The surface this antibody covers is mostly helical, with a short loop joining its two main stretches. It offers exposed hydrophobic side chains and backbone groups, flanked by an aspartate and an arginine. It belongs to a CFEM domain-containing protein from the fungal group Hypocreomycetidae, and the sequence may represent just one domain.

Target: MHFTAAIVAFCAIAVSAQDLSNLPMCAQPCFKEKFSLSGCKDQSDYACLCQSKDYLNAVTDCVMGDCPIPDALATRQWAADKCKAAGHPI

Starting antibody Fv: VH: QVQLVQSGAEVKKPGSSVKVSCKASGGSFSYYFYGWVRQAPGQGLEWVGSVYPHSGKTNYARKFQGRVTITADKSSNIAYMELTSLRFEDTAVYYCARGPEGEGGIAKILLRILFGVWGQGTTVTVSS VL: QSALTQPPSASGSPGQSVTISCTGTYNDGVDIDLVSWYQQHAGKVPKLMIFEVSKRPSGVPDRFSGSKSGNTASLTVSGLQAEDEADYYCSSIDYINDGSVFGGGTKLTVL

A model of the two together, with the target as the first chain:
């Protein structure tokens, strides 16, 4: 549940991958693989990602198919928390 | 508005199989879980299993593991439940159901365990 | 032999309130915070009345309400009417089967 967001300039490639560390393993590919549908420039730009209906729908469908119920529910809570923190509650 | 229309009543002998269909119309098919729930005469509701047509992911109640197969045909918008090695105790009305209309995005995950739209039911009678 | 336990029957007079209980624990594989309630009139298909303990789908009258305390969810029907006579089922997640489970049902009689 806890993670520290990388705010520092050296967070290019590795930091974007680490933003998924508290996400269930079955859901992590869903967020990574659907990113191209978001229209966003950066995988850690939650303000952009949380406003992309196409991205959120695609991730949801992926999680519905790839995750058992407890992990799907944890993913829902994780996404809700991320989007609330970014100022765009979902 | 989505409607679920099921195949007609079946009379089967013990030891045989039945395959019930559930056609969805008037809405999205692939992106909802379709559950199968049965009800024996005078008894309560019993969850049998479900399918997510987009991925083909299935889940079955332990009681039916090995005897039930649930499938979905995305091209025709039909979900199927096949039950094999039928017993007298399998006599029931079999319903298909899916989540209510509404929530998109990540909130839709809760619809996986909710049954807001129901088919009319298919009576399966197992008798010798 | 459901992980969700309901009384087999309940009754009340017109205009009264009736509460139907649904009990289950996490150790039984269920989550009382995810309880939904279904109404089934004789010969009809079930209808979703309450989800997530206390939320009503559009079109369900507010005299149907849900709550929880401890390991028990409750459906309360206030202002009881003759048409409320039906079977009522609670349902929730089943973590063991990665699916859903229904309680045994409660036959509500309007006296």

Residues are numbered sequentially along each chain, without an antibody numbering scheme. All structures and outcomes here are computed, and none has been checked by experiment. Each round alters the best design so far, called the template, and its swaps are carried forward only if they improve on it.

## Round 1: Heavy-chain Gly105

Heavy-chain Gly105, in CDR-H3, hydrogen-bonds through its backbone to target Asn57 and Thr60. The swap of Gly105 to Ile is predicted to diminish binding. The model cannot place the variant reliably, so its contacts are unknown. A branched side chain probably obstructs the close approach that backbone bonding requires.

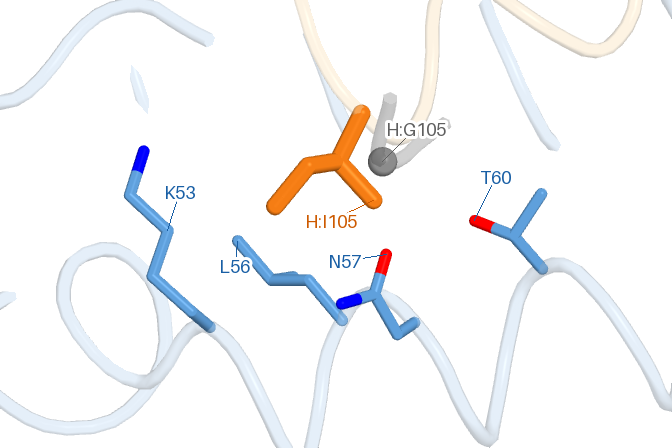
Heavy-chain Gly105 to Ile near target Asn57 and Thr60, with the old side chain gray, the new one orange and target residues blue. In every panel, a dashed line is a polar contact in that particular model; the text goes by what most predictions agree on, which may be fewer bonds.

## Round 2: Heavy-chain Ile109 and light-chain Gly99

This round pairs heavy-chain Ile109 to Ser with light-chain Gly99 to Asn. The isoleucine nestles among target Val63, Met64, Ala72 and Leu73, while the glycine grazes target Ile69. Predicted affinity decreases sharply. No dependable binding geometry emerges. Small, polar serine would leave a hydrophobic patch poorly covered, but the light-chain swap may share the blame.

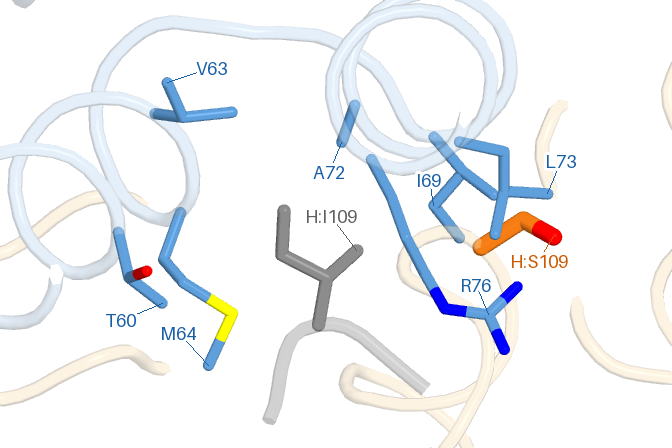
Heavy-chain Ile109 to Ser, overlaid on the template's pose, among target Val63, Met64, Ala72 and Leu73.

## Round 3: Heavy-chain Gly105

Heavy-chain Gly105 to Arg changes the residue whose backbone bonds to target Asn57 and Thr60. The swap is predicted to be severely damaging, and the variant's placement is uncertain. Since both a branched hydrocarbon and a long, charged side chain fare poorly, this position probably needs glycine's small size or its backbone freedom.

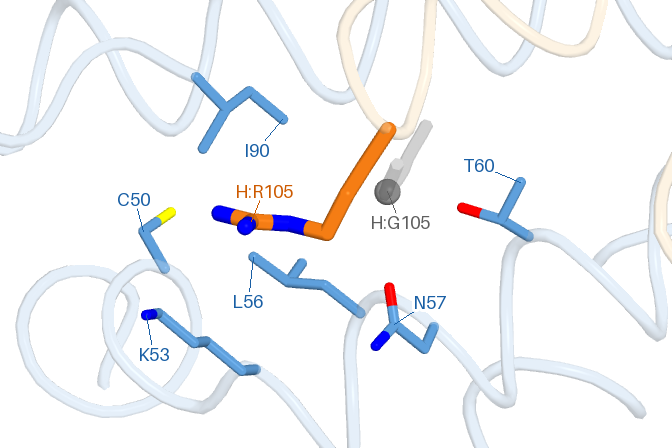
Heavy-chain Gly105 to Arg beside target Lys53, Leu56, Asn57 and Thr60.

## Round 4: Heavy-chain Tyr31 and Tyr52

Heavy-chain Tyr31 to Phe is combined with heavy-chain Tyr52 to Arg. Both tyrosines rest against target Asp61; Tyr52 also hydrogen-bonds to it and covers target Met64 and Gly65. The variant is less likely to bind, by the model, and its contacts cannot be assigned. Flexible arginine may be a poor substitute for a flat ring, although the two swaps cannot be separated here.

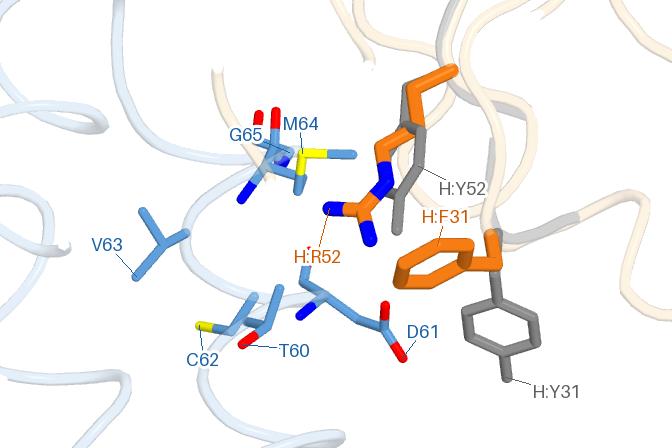
Heavy-chain Tyr31 to Phe and Tyr52 to Arg, overlaid on the template's pose, near target Asp61, Met64 and Gly65.

## Round 5: Heavy-chain Arg112

Heavy-chain Arg112 donates a hydrogen bond to the backbone of target Cys67 and leans on target Ile69. Changing Arg112 to Tyr is predicted to be neutral. The tyrosine bonds to the backbone of target Met64 instead and lies against target Met64, Ile69 and Ala72. Either residue offers a donor on a sizeable side chain, which may explain the even trade.

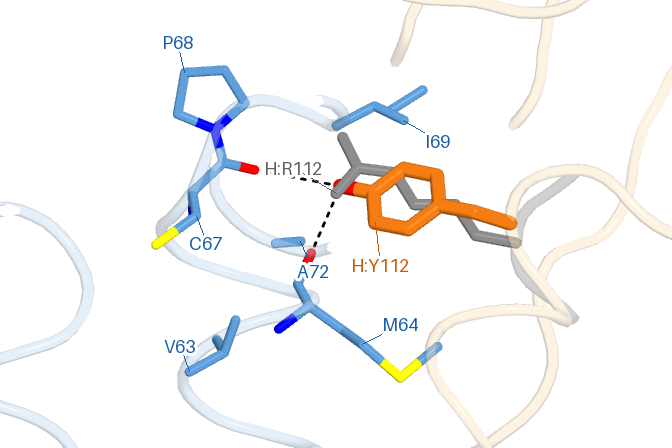
Heavy-chain Arg112 to Tyr with target Met64, Cys67, Ile69 and Ala72.

## Round 6: Heavy-chain Ser55 and light-chain Leu34

The swaps are heavy-chain Ser55 to Glu and light-chain Leu34 to Lys. The serine only brushes target Gly65, as the leucine does target Leu73. Together the swaps are predicted to be deleterious, and the model finds no convincing arrangement. Glutamate may be repelled by target Asp61 and Asp66, or lysine may be ill suited to a hydrophobic neighbor.

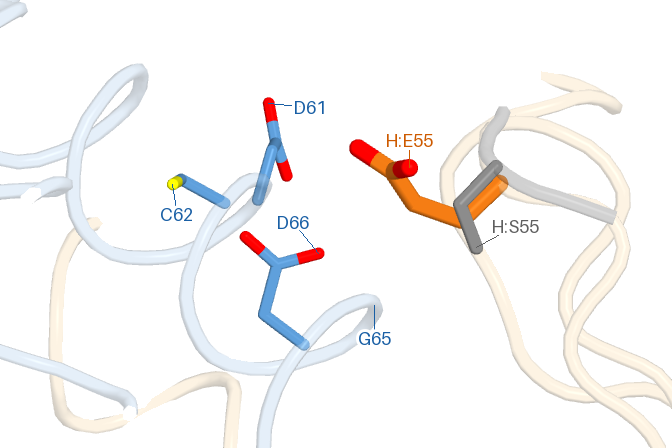
Heavy-chain Ser55 to Glu near target Asp61, Gly65 and Asp66.

## Round 7: Heavy-chain Tyr31

Heavy-chain Tyr31 to Lys replaces the ring beside target Asp61 with a positive charge. The swap is predicted to be tolerated, with no gain. The lysine forms no lasting contact with the target, while heavy-chain His54 settles against target Asp61. The ring appears dispensable, and placing an opposite charge nearby does not guarantee a salt bridge.

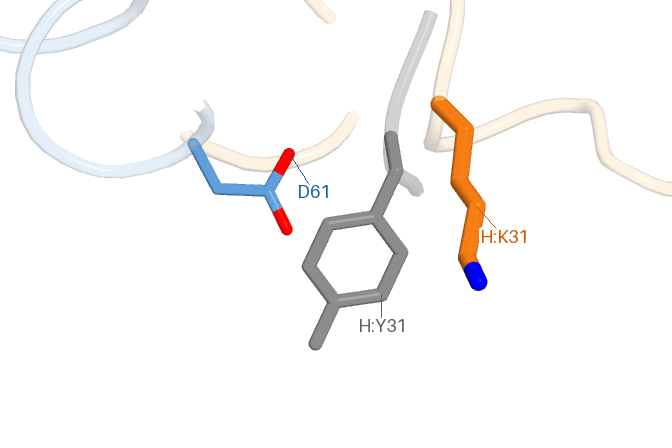
Heavy-chain Tyr31 to Lys and target Asp61.

## Round 8: Heavy-chain Ile109

Heavy-chain Ile109 to Tyr puts an aromatic ring at the position that meets target Val63, Met64, Ala72 and Leu73. Predicted affinity decreases, and the variant has no trustworthy modelled orientation. Taken with the serine variant of round 2, this suggests that the patch suits a medium-sized aliphatic side chain, with tyrosine too bulky or too polar.

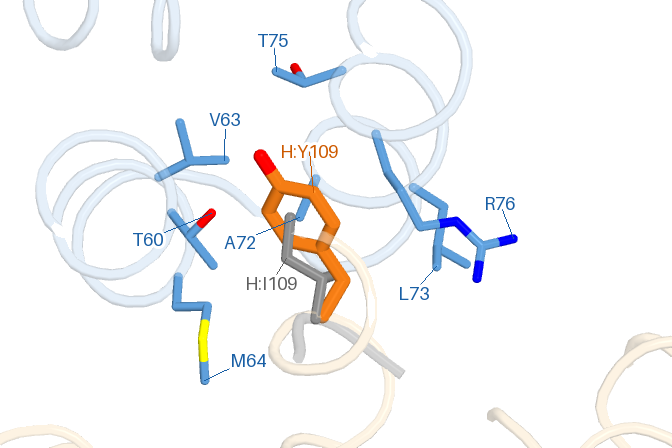
Heavy-chain Ile109 to Tyr among target Val63, Met64, Ala72, Leu73 and Arg76.

## Round 9: Light-chain Ile93

Light-chain Ile93, in CDR-L3, sits against target Ile69. Swapping Ile93 to Asn is predicted to diminish binding. Where the asparagine would lie is unresolved. Its amide is close to isoleucine in size but needs hydrogen-bond partners that a hydrocarbon cannot supply, so a lost hydrophobic contact is the likely cost.

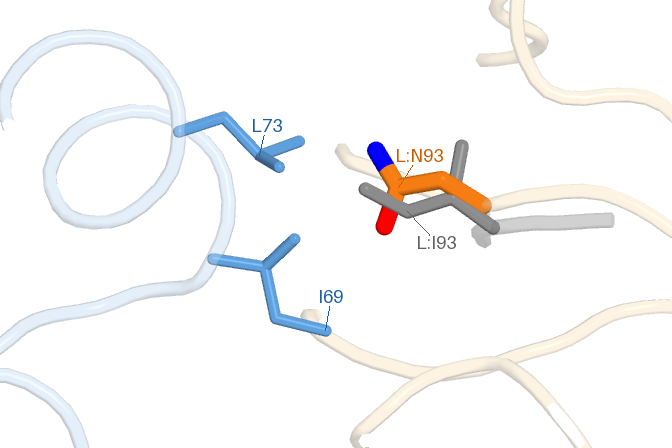
Light-chain Ile93 to Asn near target Ile69 and Leu73.

## Round 10: Heavy-chain Gly104

Heavy-chain Gly104 to Val adds bulk at a residue that skims target Asn57. Predicted affinity is essentially unchanged. The valine makes the same glancing contact, so this position seems to have more room than heavy-chain Gly105. The salt bridge from heavy-chain Lys108 to target Asp61 disappears, suggesting that little depends on it.

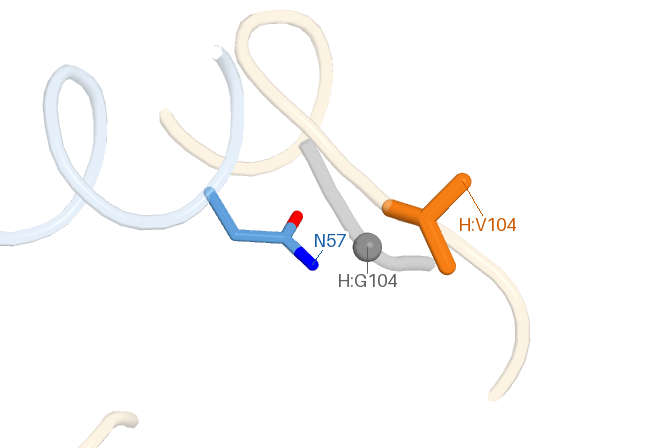
Heavy-chain Gly104 to Val beside target Asn57.

## Round 11: Heavy-chain Lys57

Heavy-chain Lys57, in CDR-H2, lies over target Gly65. The swap of Lys57 to Arg is predicted to boost binding, and the variant becomes the template. Arginine keeps that contact and adds a hydrogen bond to the same glycine's backbone. Its longer reach and broad guanidinium group probably suit an exposed carbonyl near the end of a helix.

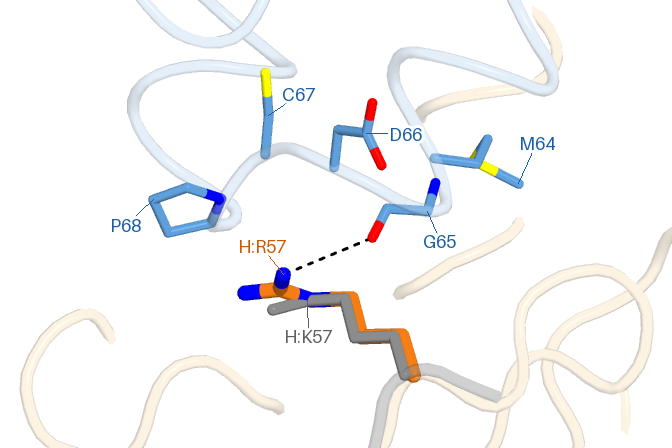
Heavy-chain Lys57 to Arg with target Met64, Gly65 and Asp66.

## Round 12: Heavy-chain Ser30

Heavy-chain Ser30 to Arg alters a CDR-H1 residue that has no consistent partner on the target. The effect is predicted to be neutral, so the template keeps serine. The arginine also fails to engage the target, presumably because it lies outside the interface.

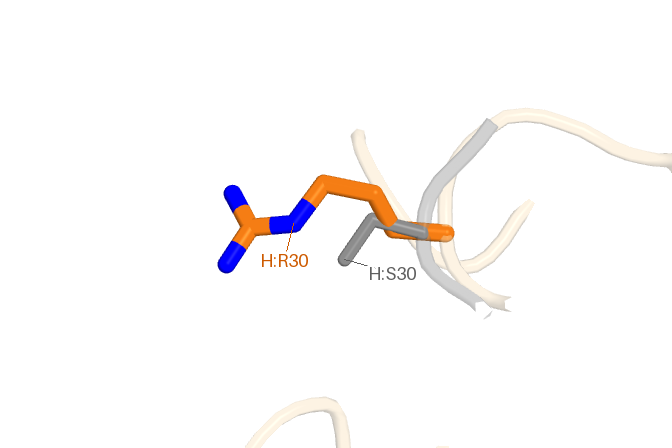
Heavy-chain Ser30 to Arg, with no target residue close enough to be drawn.

## Round 13: Light-chain Tyr95

Light-chain Tyr95 rests its ring on target Pro70. Changing Tyr95 to Pro is predicted to be advantageous, and the swap is carried forward. The proline has no persistent contact with the target, so the contacts do not explain the gain. Its restricted backbone may steady CDR-L3 in a useful shape, but that is conjecture.

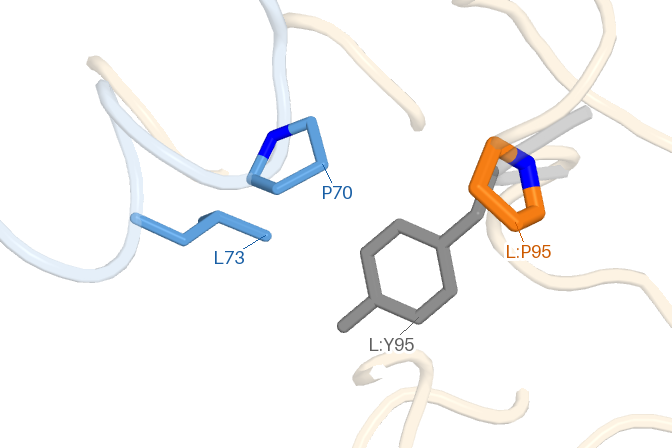
Light-chain Tyr95 to Pro near target Pro70 and Leu73.

## Round 14: Heavy-chain Ser30 and His54

Heavy-chain Ser30 to Arg is paired with heavy-chain His54 to Ser. Ser30 stands clear of the target, and His54 just reaches target Asp61. Predicted affinity increases, and both swaps enter the template. The new serine hydrogen-bonds to target Asp61, while the arginine remains unengaged. Because the arginine alone was neutral in round 12, the likelier source of the gain is Ser54, whose compact hydroxyl suits a carboxylate.

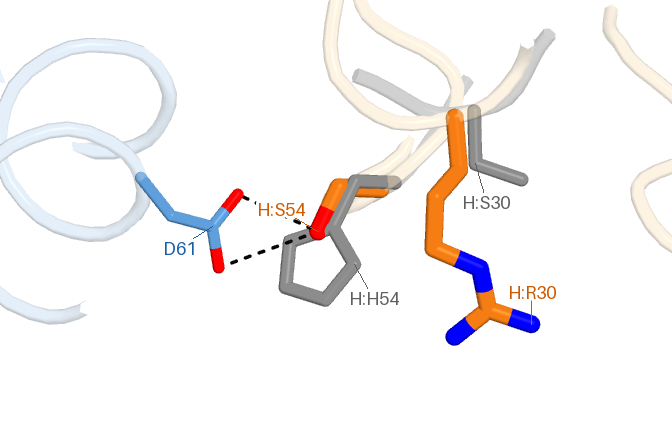
Heavy-chain His54 to Ser and Ser30 to Arg, with target Asp61.

## Round 15: Heavy-chain Tyr52

Heavy-chain Tyr52 to Phe removes the hydroxyl that bonds to target Asp61, keeping the ring that covers target Met64 and Gly65. This variant is less likely to bind, by the model. The ring still meets both residues, but its hydrogen bond is gone, as are those from heavy-chain Ser54 and Arg57. A restored salt bridge between heavy-chain Lys108 and target Asp61 does not compensate. The hydroxyl seems to position CDR-H2 for several bonds at once.

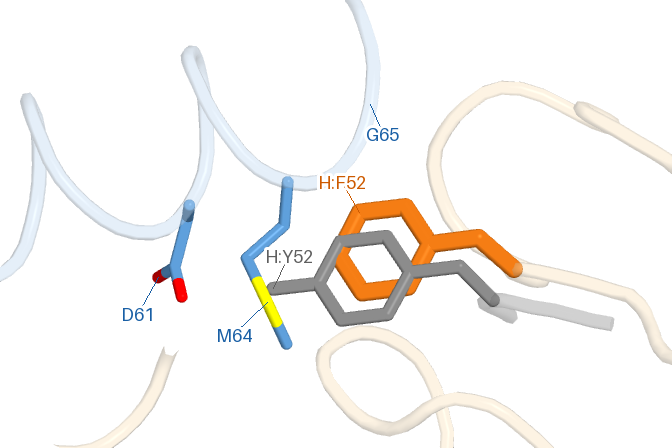
Heavy-chain Tyr52 to Phe with target Asp61, Met64 and Gly65.

## Round 16: Heavy-chain Phe33

Heavy-chain Phe33 presses against target Met64. The swap of Phe33 to Val is predicted to be deleterious. Valine makes only marginal contact with the methionine, so hydrophobicity without sufficient reach appears inadequate. A salt bridge between light-chain Glu52 and target Arg76 reappears without rescuing the variant.

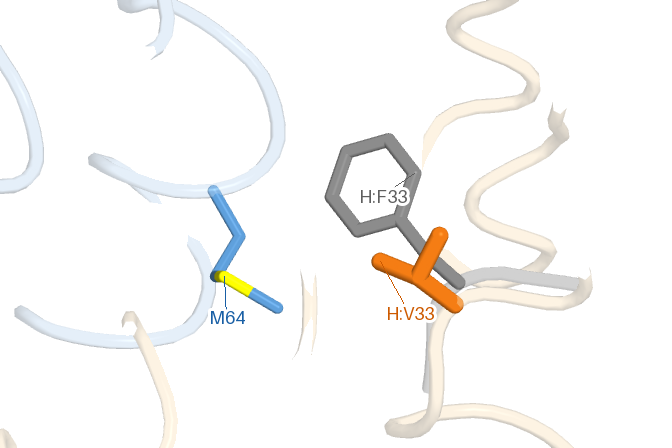
Heavy-chain Phe33 to Val beside target Met64.

## Round 17: Heavy-chain Tyr31

Heavy-chain Tyr31 to His puts a smaller ring at the position adjoining target Asp61. Predicted affinity holds about level, and the template retains tyrosine. Histidine hydrogen-bonds to the aspartate, while heavy-chain Tyr52 loses contact with target Gly65. As with lysine in round 7, this position seems permissive, and an extra hydrogen bond need not bring a net gain.

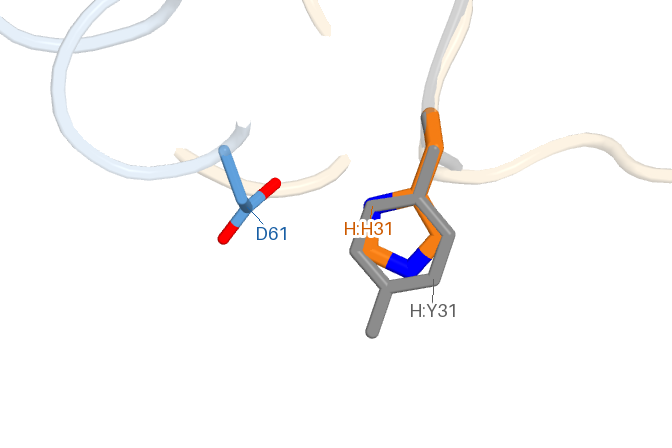
Heavy-chain Tyr31 to His and target Asp61.

## Round 18: Heavy-chain Leu110

Heavy-chain Leu110 lies along target Arg76. Changing Leu110 to Ile is predicted to be tolerated but no better, so leucine stays. Isoleucine keeps the contact, light-chain Glu52 regains its salt bridge to target Arg76, and heavy-chain Ile106 loses its packing against target Thr60. The two isomers probably cover the arginine about equally well.

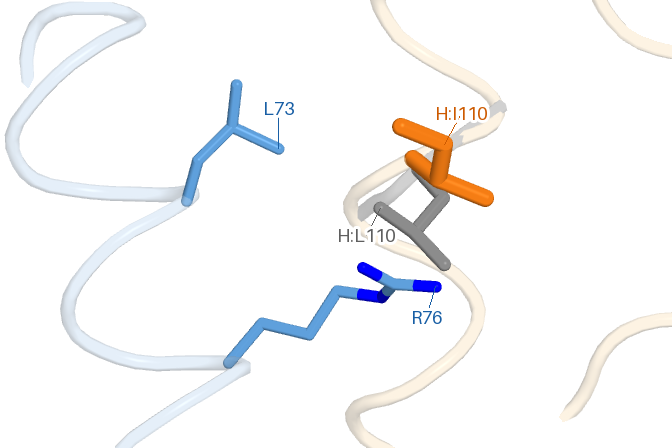
Heavy-chain Leu110 to Ile near target Leu73 and Arg76.

## The resulting design

The best design is the template from round 14. It carries heavy-chain Ser30 to Arg, His54 to Ser and Lys57 to Arg, together with light-chain Tyr95 to Pro. It is predicted to bind far better than the starting antibody, and the model is confident about its interface.

Final sequence: VH: QVQLVQSGAEVKKPGSSVKVSCKASGGSFRYYFYGWVRQAPGQGLEWVGSVYPSSGRTNYARKFQGRVTITADKSSNIAYMELTSLRFEDTAVYYCARGPEGEGGIAKILLRILFGVWGQGTTVTVSS VL: QSALTQPPSASGSPGQSVTISCTGTYNDGVDIDLVSWYQQHAGKVPKLMIFEVSKRPSGVPDRFSGSKSGNTASLTVSGLQAEDEADYYCSSIDPINDGSVFGGGTKLTVL

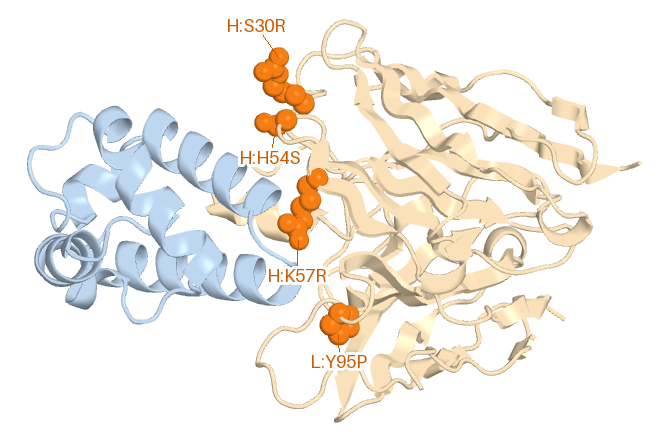
The whole final complex, with the target pale blue, the binder pale orange and side chains that differ from the start as orange spheres.

## What this target wants from a binder

The predictions favor close-fitting hydrophobic cover. Heavy-chain Ile109 supplies a medium aliphatic side chain for target Val63, Met64, Ala72 and Leu73, heavy-chain Phe33 a ring that reaches target Met64, and light-chain Ile93 a nonpolar partner for target Ile69. Heavy-chain Ile106, against target Thr60, Arg76, Ala79 and Ile90, and light-chain Asp98, bonded to the backbone of target Ile69, are also part of the modelled interface but were never varied.

Around this core, the predictions favor well-placed hydrogen bonds: hydroxyls from heavy-chain Tyr52 and Ser54 to target Asp61, heavy-chain Arg57 to the backbone of target Gly65, and the backbone of heavy-chain Gly105 to target Asn57 and Thr60. Proline is preferred to tyrosine at light-chain position 95, for reasons the contacts leave open. Heavy-chain positions 30, 31, 104, 110 and 112 accept the alternatives tried, and the salt bridges come and go without tracking predicted affinity.

The changes to avoid, by the model, are bulk at heavy-chain positions 105 and 109, shortening heavy-chain Phe33, removing the hydroxyl of heavy-chain Tyr52, and making light-chain Ile93 polar. Serine at heavy-chain position 109 and new charges at heavy-chain position 55 or light-chain position 34 also warrant caution, though each was tried only alongside another swap.